A tryptophan on a helix of the target, with a second one in the loop just before it, gave this site its character. Around the pair lay charged helical surfaces and an exposed strand. The target was excinuclease ABC subunit C from Sphingomonadaceae, possibly a single domain of it, and the binder was a nanobody. All structures and changes in binding described here were predicted by computation, and none was observed in an experiment.

Target sequence: MKRAYLYIMTNKPFGTLYIGMTNTLPARIFQHKNGTGSDFCRKNGLDRLVYIEEYSSPHEAIRREKAMKAWKRRWKTDLIIKANPGWRDLWDDLNA

Starting nanobody: QVQLVESGGGLVQPGGSLRLSCAASGSTFGIISMGWYRQAPGEQRESVASMTNGLIKNYADSVKGRFTISRDNAKNTVALQMNSLKPEDTAVYYCHAQRFDPGIFTDYWGQGTQVTVSS

Here is the predicted structure of the unmutated complex.
Amino acid sequence: MKRAYLYIMTNKPFGTLYIGMTNTLPARIFQHKNGTGSDFCRKNGLDRLVYIEEYSSPHEAIRREKAMKAWKRRWKTDLIIKANPGWRDLWDDLNA
Amino acid sequence: QVQLVESGGGLVQPGGSLRLSCAASGSTFGIISMGWYRQAPGEQRESVASMTNGLIKNYADSVKGRFTISRDNAKNTVALQMNSLKPEDTAVYYCHAQRFDPGIFTDYWGQGTQVTVSS
Repeated sequence: MKRAYLYIMTNKPFGTLYIGMTNTLPARIFQHKNGTGSDFCRKNGLDRLVYIEEYSSPHEAIRREKAMKAWKRRWKTDLIIKANPGWRDLWDDLNA
Repeated sequence: QVQLVESGGGLVQPGGSLRLSCAASGSTFGIISMGWYRQAPGEQRESVASMTNGLIKNYADSVKGRFTISRDNAKNTVALQMNSLKPEDTAVYYCHAQRFDPGIFTDYWGQGTQVTVSS
């Protein structure tokens, strides 16, 4: 069964948000942190993983990603605050 | 509309274990967290454990180290492994799910399952 992840990167609490999708979450976040991921993340210093959604289907993750990219910023920050009110970098939780 | 069905409650002696399970059905796309609340007679309902559809788990201080929450996102199920049970854990346990549609958080509740811990 294929797993897919929707995730949000930022530079700081309430900062610039990058929404991405991947089937290899640790590897993709590592790329963003080392500047070999997206140009947008590198250019804007978005190296903090603050939100994750896991799906059992890439189709579901794609649907969610497309929807979330069209949402108002407030709705995206509402999700982050609900799940991760401290805006902690979840990268350490992936490696624990 | 989301429907939640609990199972696994019962009577157990102090120090024993139980495993609660909850399955979500219906409009499950958009569920962002699932978890468990409990309510003892005469008390307010309190959060026991929750888990986002990501990696984030939360536990009440009174159950840390004894209870473990887990999810199977493919089956839309959440489970609560309850070890080292105490009489204070006696309550009705409710499955809870929260769904986010833009601008709206919606809470869904199961019917509850009784857990009784007595000598």

Numbering runs sequentially along each chain and follows no antibody scheme. At the start, F29 in the binder's CDR1 lay against the target's E60, R63 and R64, and binder I32 touched target L79. CDR2 met the target's strand at E53 and E54 and reached A83 and L90, while CDR3 covered target W71, W75, D78, L79 and K82. Each mutant was built on the working design, the best found up to that point.

The first mutant, F29I, was expected to be a weaker binder. Isoleucine kept the contact with target E60 and picked up Y55, but it left R63 and R64. A flat ring can lie along arginine side chains in a way that a short, branched group probably could not.

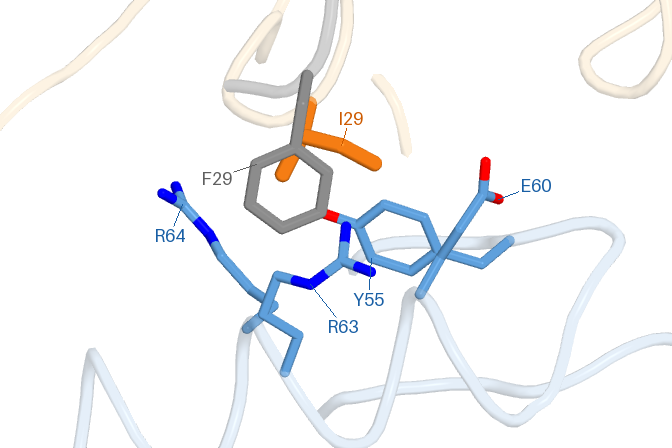
F29I near target Y55, E60, R63 and R64, with the old side chain in gray, the new one in orange and target residues in blue. Only one of the repeated predictions is pictured each time, with dashes for its possible hydrogen bonds; some don't hold up in repeat predictions, and the text doesn't count them.

Together, N53F and G54S in CDR2 and F100M in CDR3 were predicted to destabilize the complex greatly. Binder N53 had hydrogen-bonded to target E54, backbone to backbone, G54 had grazed I52, and F100 had rested on W71, W75 and L79. The mutant had no reliable pose, and the loss could not be assigned to any one substitution.

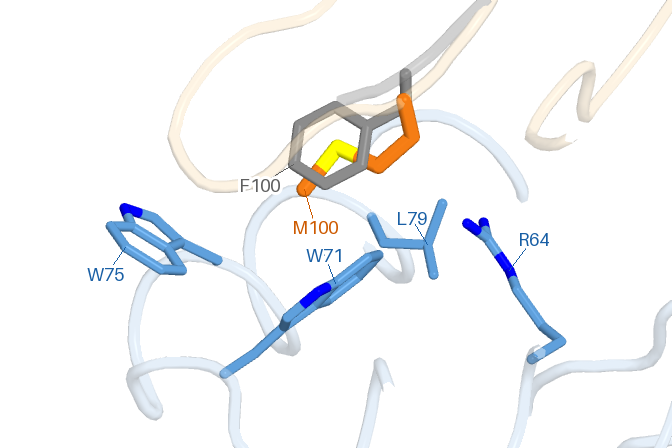
F100M with target R64, W71, W75 and L79.

A mutant combining G30D, T52F and G103W was expected to be a much weaker binder. The binder's G30 and G103 had brushed target R64 and W75, respectively, and T52 had sat against A83. All three side chains grew, so crowding was plausible, but no dependable pose emerged to show where.

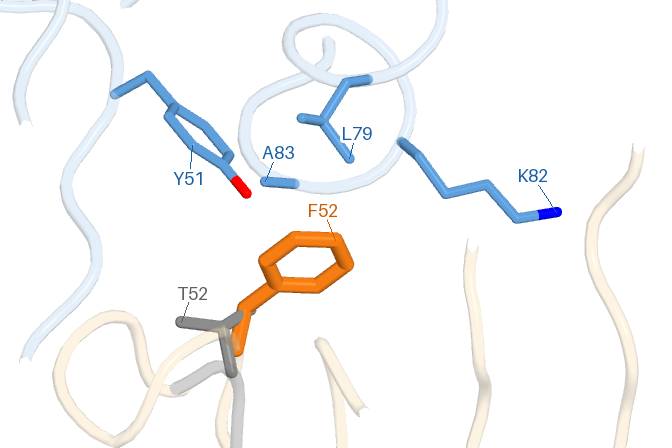
T52F among target Y51, L79, K82 and A83.

L55I, in CDR2, was predicted to destabilize the complex severely. The leucine had only lightly touched target I52 and L94, and the mutant could not be placed with confidence. Isoleucine branches closer to the backbone, but such light contacts did not explain so large an effect.

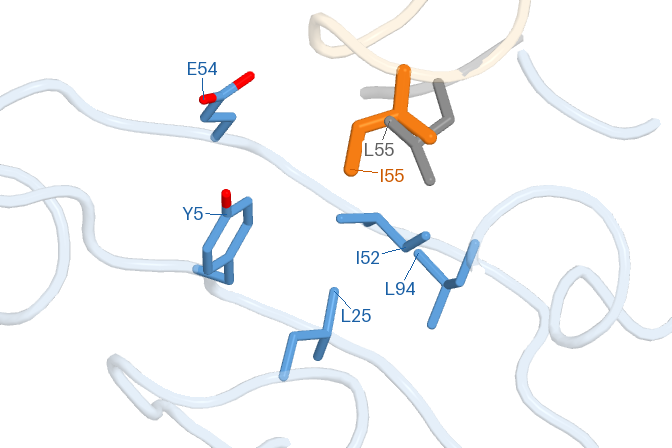
L55I near target I52, E54 and L94.

With P102E in CDR3, the nanobody was expected to be a stronger binder. Proline had touched both target W71 and W75, whereas glutamate touched only W75. The gains came elsewhere: the binder's F100 backbone hydrogen-bonded to target R64, and binder N53 packed against target E54 and added a hydrogen bond to its backbone. Removing the rigid proline may have let the loop settle differently. This mutant became the working design.

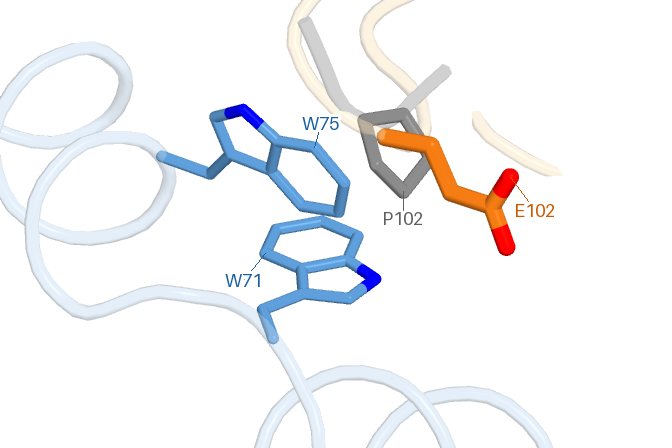
P102E beside target W71 and W75.

N53A left predicted binding about the same. Alanine gave up the asparagine's extra contacts with target E54, and binder F29 lost touch with E60. The packing on target E53 survived, as did the backbone pairing with E54, which suggested that the amide side chain contributed little. The working design kept N53.

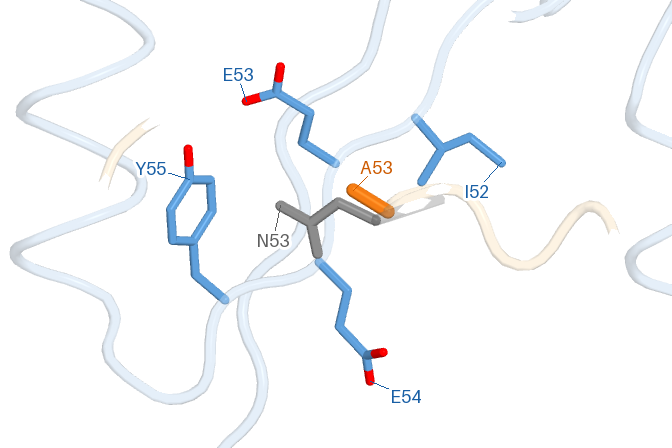
N53A along target I52, E53, E54 and Y55.

F100W was expected to make a far weaker binder. The phenylalanine had nestled among target W71, W75, D78 and L79, and tryptophan yielded no credible pose. Its double ring may have been too large for that space.

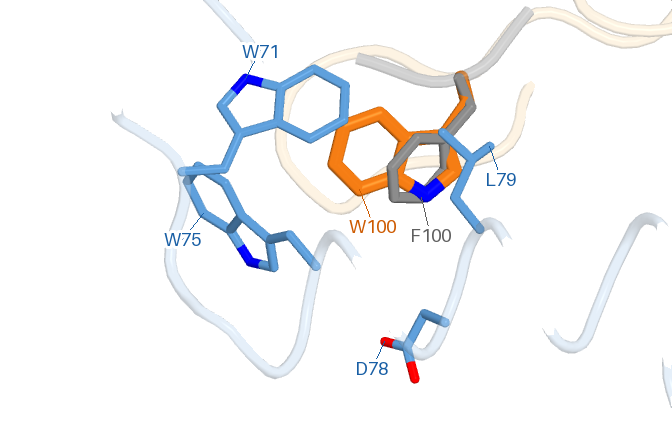
F100W among target W71, W75, D78 and L79.

F100Y was predicted to stabilize the complex. Tyrosine left target D78 but retained the packing on W71, W75 and L79 and the backbone bond to R64, and it added a hydrogen bond to the backbone of W75. Its hydroxyl probably supplied a polar anchor while the ring kept its place. Binder L55 also gained contact with target L94, and binder E102 with W71. Y100 joined E102 in the working design.

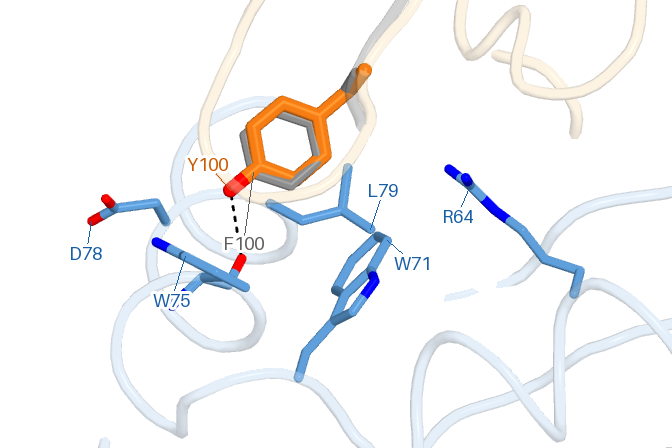
F100Y with target R64, W71, W75, D78 and L79.

For F29S, the prediction was a much weaker binder. In the working design the ring spanned target Y55, E60, R63 and R64, whereas serine made no lasting contact, presumably being too small to reach across that surface. Binder L55 also came away from target L94.

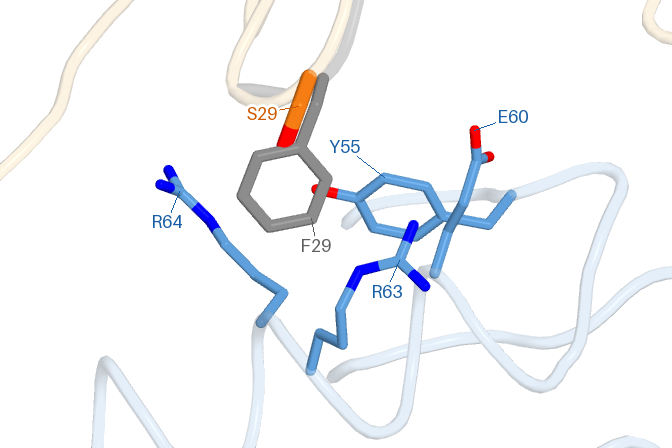
F29S facing target Y55, E60, R63 and R64.

N53S was predicted to have little effect on the complex. Serine traded the asparagine's contacts with target E53 and E54 for a hydrogen bond to the backbone of I52. The strand seemed able to accommodate a small residue in more than one way, and the working design was unchanged.

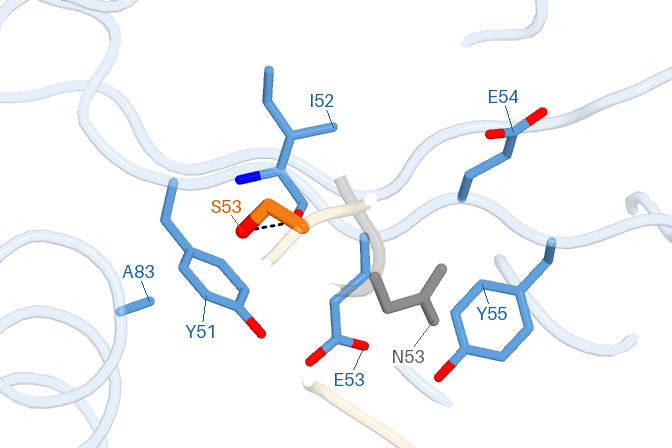
N53S beside target Y51, I52, E53, E54 and Y55.

The Y100I mutant was expected to be a weaker binder. Isoleucine held the backbone bond to target R64 and packed against L79 and K82, but lost both tryptophans and the hydrogen bond to W75. Binder I32 shifted from target L79 to E53, and binder N53 loosened its hold on E54. New contacts from binder I56 to A83 and Q98 to K82 apparently did not make up for the missing ring.

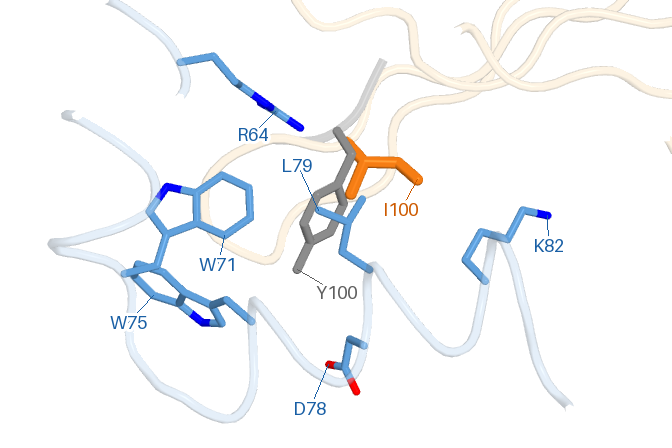
Y100I with target R64, W71, W75, L79 and K82.

Y100L was predicted to destabilize the complex sharply. No trustworthy pose replaced the tyrosine's contacts with target R64, W71, W75 and L79. Hydrophobicity alone seemed insufficient here, although the contacts did not reveal why leucine fared worse than isoleucine.

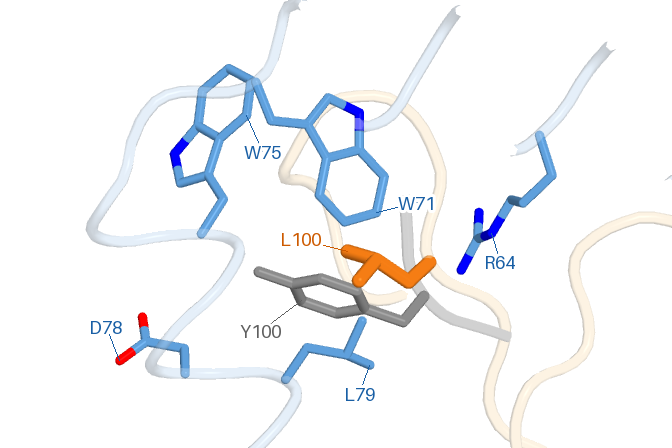
Y100L among target R64, W71, W75 and L79.

With F29T, a far weaker binder was expected. Threonine hydrogen-bonded to target E60, and the backbone of binder G30 bonded to Y55, but the ring's packing on Y55, E60, R63 and R64 was gone. The new polar contacts were evidently a poor exchange for that broad cover.

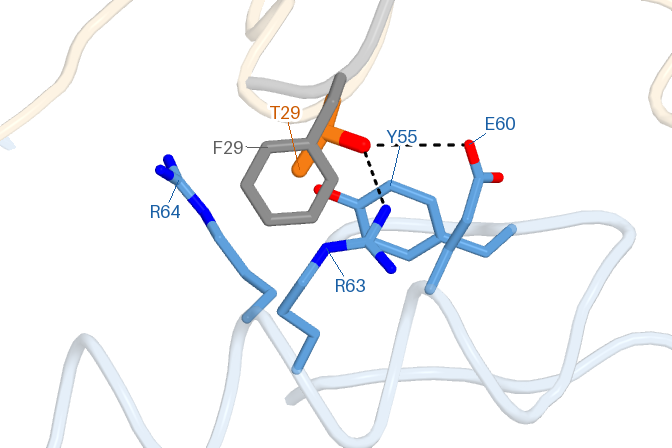
F29T near target Y55, E60, R63 and R64.

The combination of T52V, N53D and E102D was predicted to destabilize the complex heavily. Binder T52 had been skimming target A83, N53 had lain on E53 and E54, and E102 had touched the tryptophans. An aspartate beside the target's glutamates could have been repelled, but with three substitutions and no reliable pose, that remained a guess.

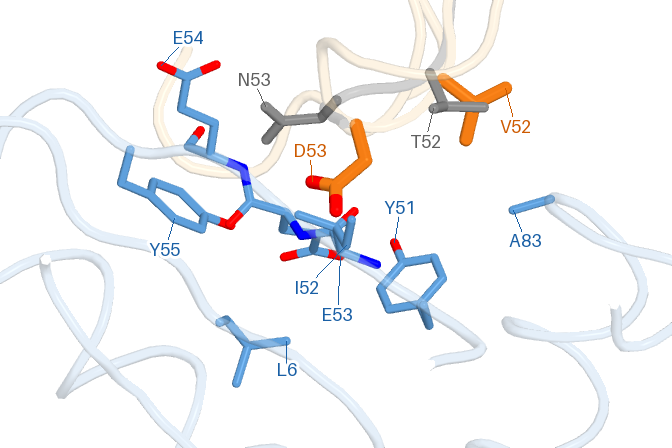
N53D and T52V laid onto the working design's pose, near target I52, E53, E54 and A83.

I32R, in CDR1, was expected to give a weaker binder. Arginine left target L79 for K82, exchanging a hydrophobic partner for one of like charge, which probably suited it less. Binder N53 also lost its packing and extra hydrogen bond at target E54.

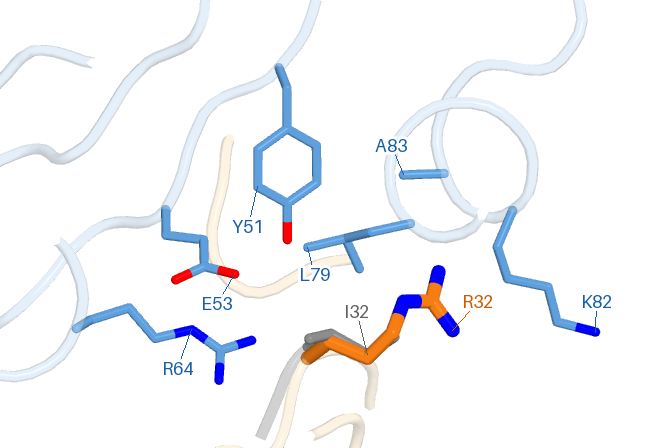
I32R with target E53, L79, K82 and A83.

G54M was predicted to destabilize the complex considerably. Where glycine had just grazed target I52, methionine lay against Y51, I52, A83 and L90. Binder N53 gained a hydrogen bond to target Y51, and binder I32 and Q98 reached K82. However, N53 lost its packing on target E53 and its backbone pairing with E54, and binder F29 left R63. The added bulk seemed to displace the loop, costing more than the new contacts repaid.

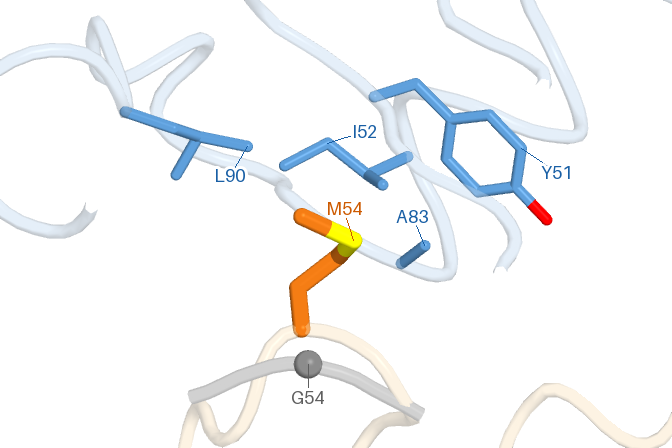
G54M near target Y51, I52, A83 and L90, with the old binder laid onto the new pose.

The mutant carrying F29Y, N53A and L55I was expected to be a stronger binder. Binder Y29 left target E60 but still covered Y55, R63 and R64, and the G30 backbone bonded to Y55. CDR2 shifted along the strand: binder A53 moved from target E53 and E54 to Y51 and A83, and both A53 and G54 paired with the backbone of I52. Binder I55 moved off I52 to lie against L90, D93 and L94, while binder T52 hydrogen-bonded to the backbone of A83.

On earlier designs, N53A alone had been neutral in the predictions and L55I alone very damaging. Their effects therefore probably depended on context, and no single substitution could take the credit. All three were carried forward.

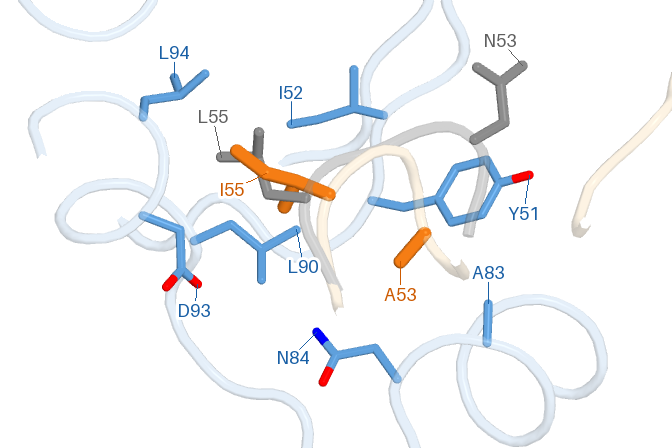
N53A and L55I near target Y51, I52, A83, L90, D93 and L94, with the old binder laid onto the new pose.

That mutant was the best overall. It differed from the start by F29Y, N53A, L55I, F100Y and P102E, and was expected to be a much stronger binder, with a confidently modelled interface. That interface also included a salt bridge from binder D101 to target R64 and a hydrogen bond from framework N73 to target E54.

Final nanobody: QVQLVESGGGLVQPGGSLRLSCAASGSTYGIISMGWYRQAPGEQRESVASMTAGIIKNYADSVKGRFTISRDNAKNTVALQMNSLKPEDTAVYYCHAQRYDEGIFTDYWGQGTQVTVSS

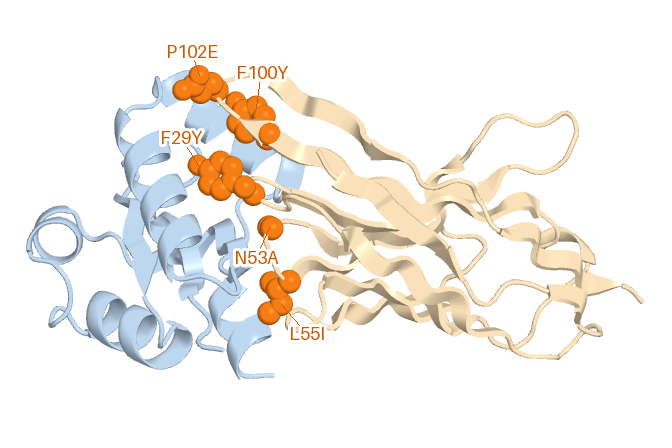
The final complex, with the target in pale blue, the binder in pale orange and side chains that differ from the start as orange spheres.

Against this target, the predictions favored two aromatic anchors. Binder position 100 did best with tyrosine, packed on target W71, W75 and L79 and hydrogen-bonded to the W75 backbone. Position 29 called for phenylalanine or tyrosine across target Y55, R63 and R64. Glutamate was preferred to proline at binder position 102, and isoleucine to arginine at 32, beside target L79. In CDR2, the favored arrangement had a small residue at 53 and glycine at 54 pairing with the target's strand, and an aliphatic residue at 55 against target L94, with isoleucine succeeding only alongside F29Y and N53A. The predictions argued against small polar or aliphatic residues at 29, tryptophan or aliphatic residues at 100, and bulk at 54, even when it brought new contacts.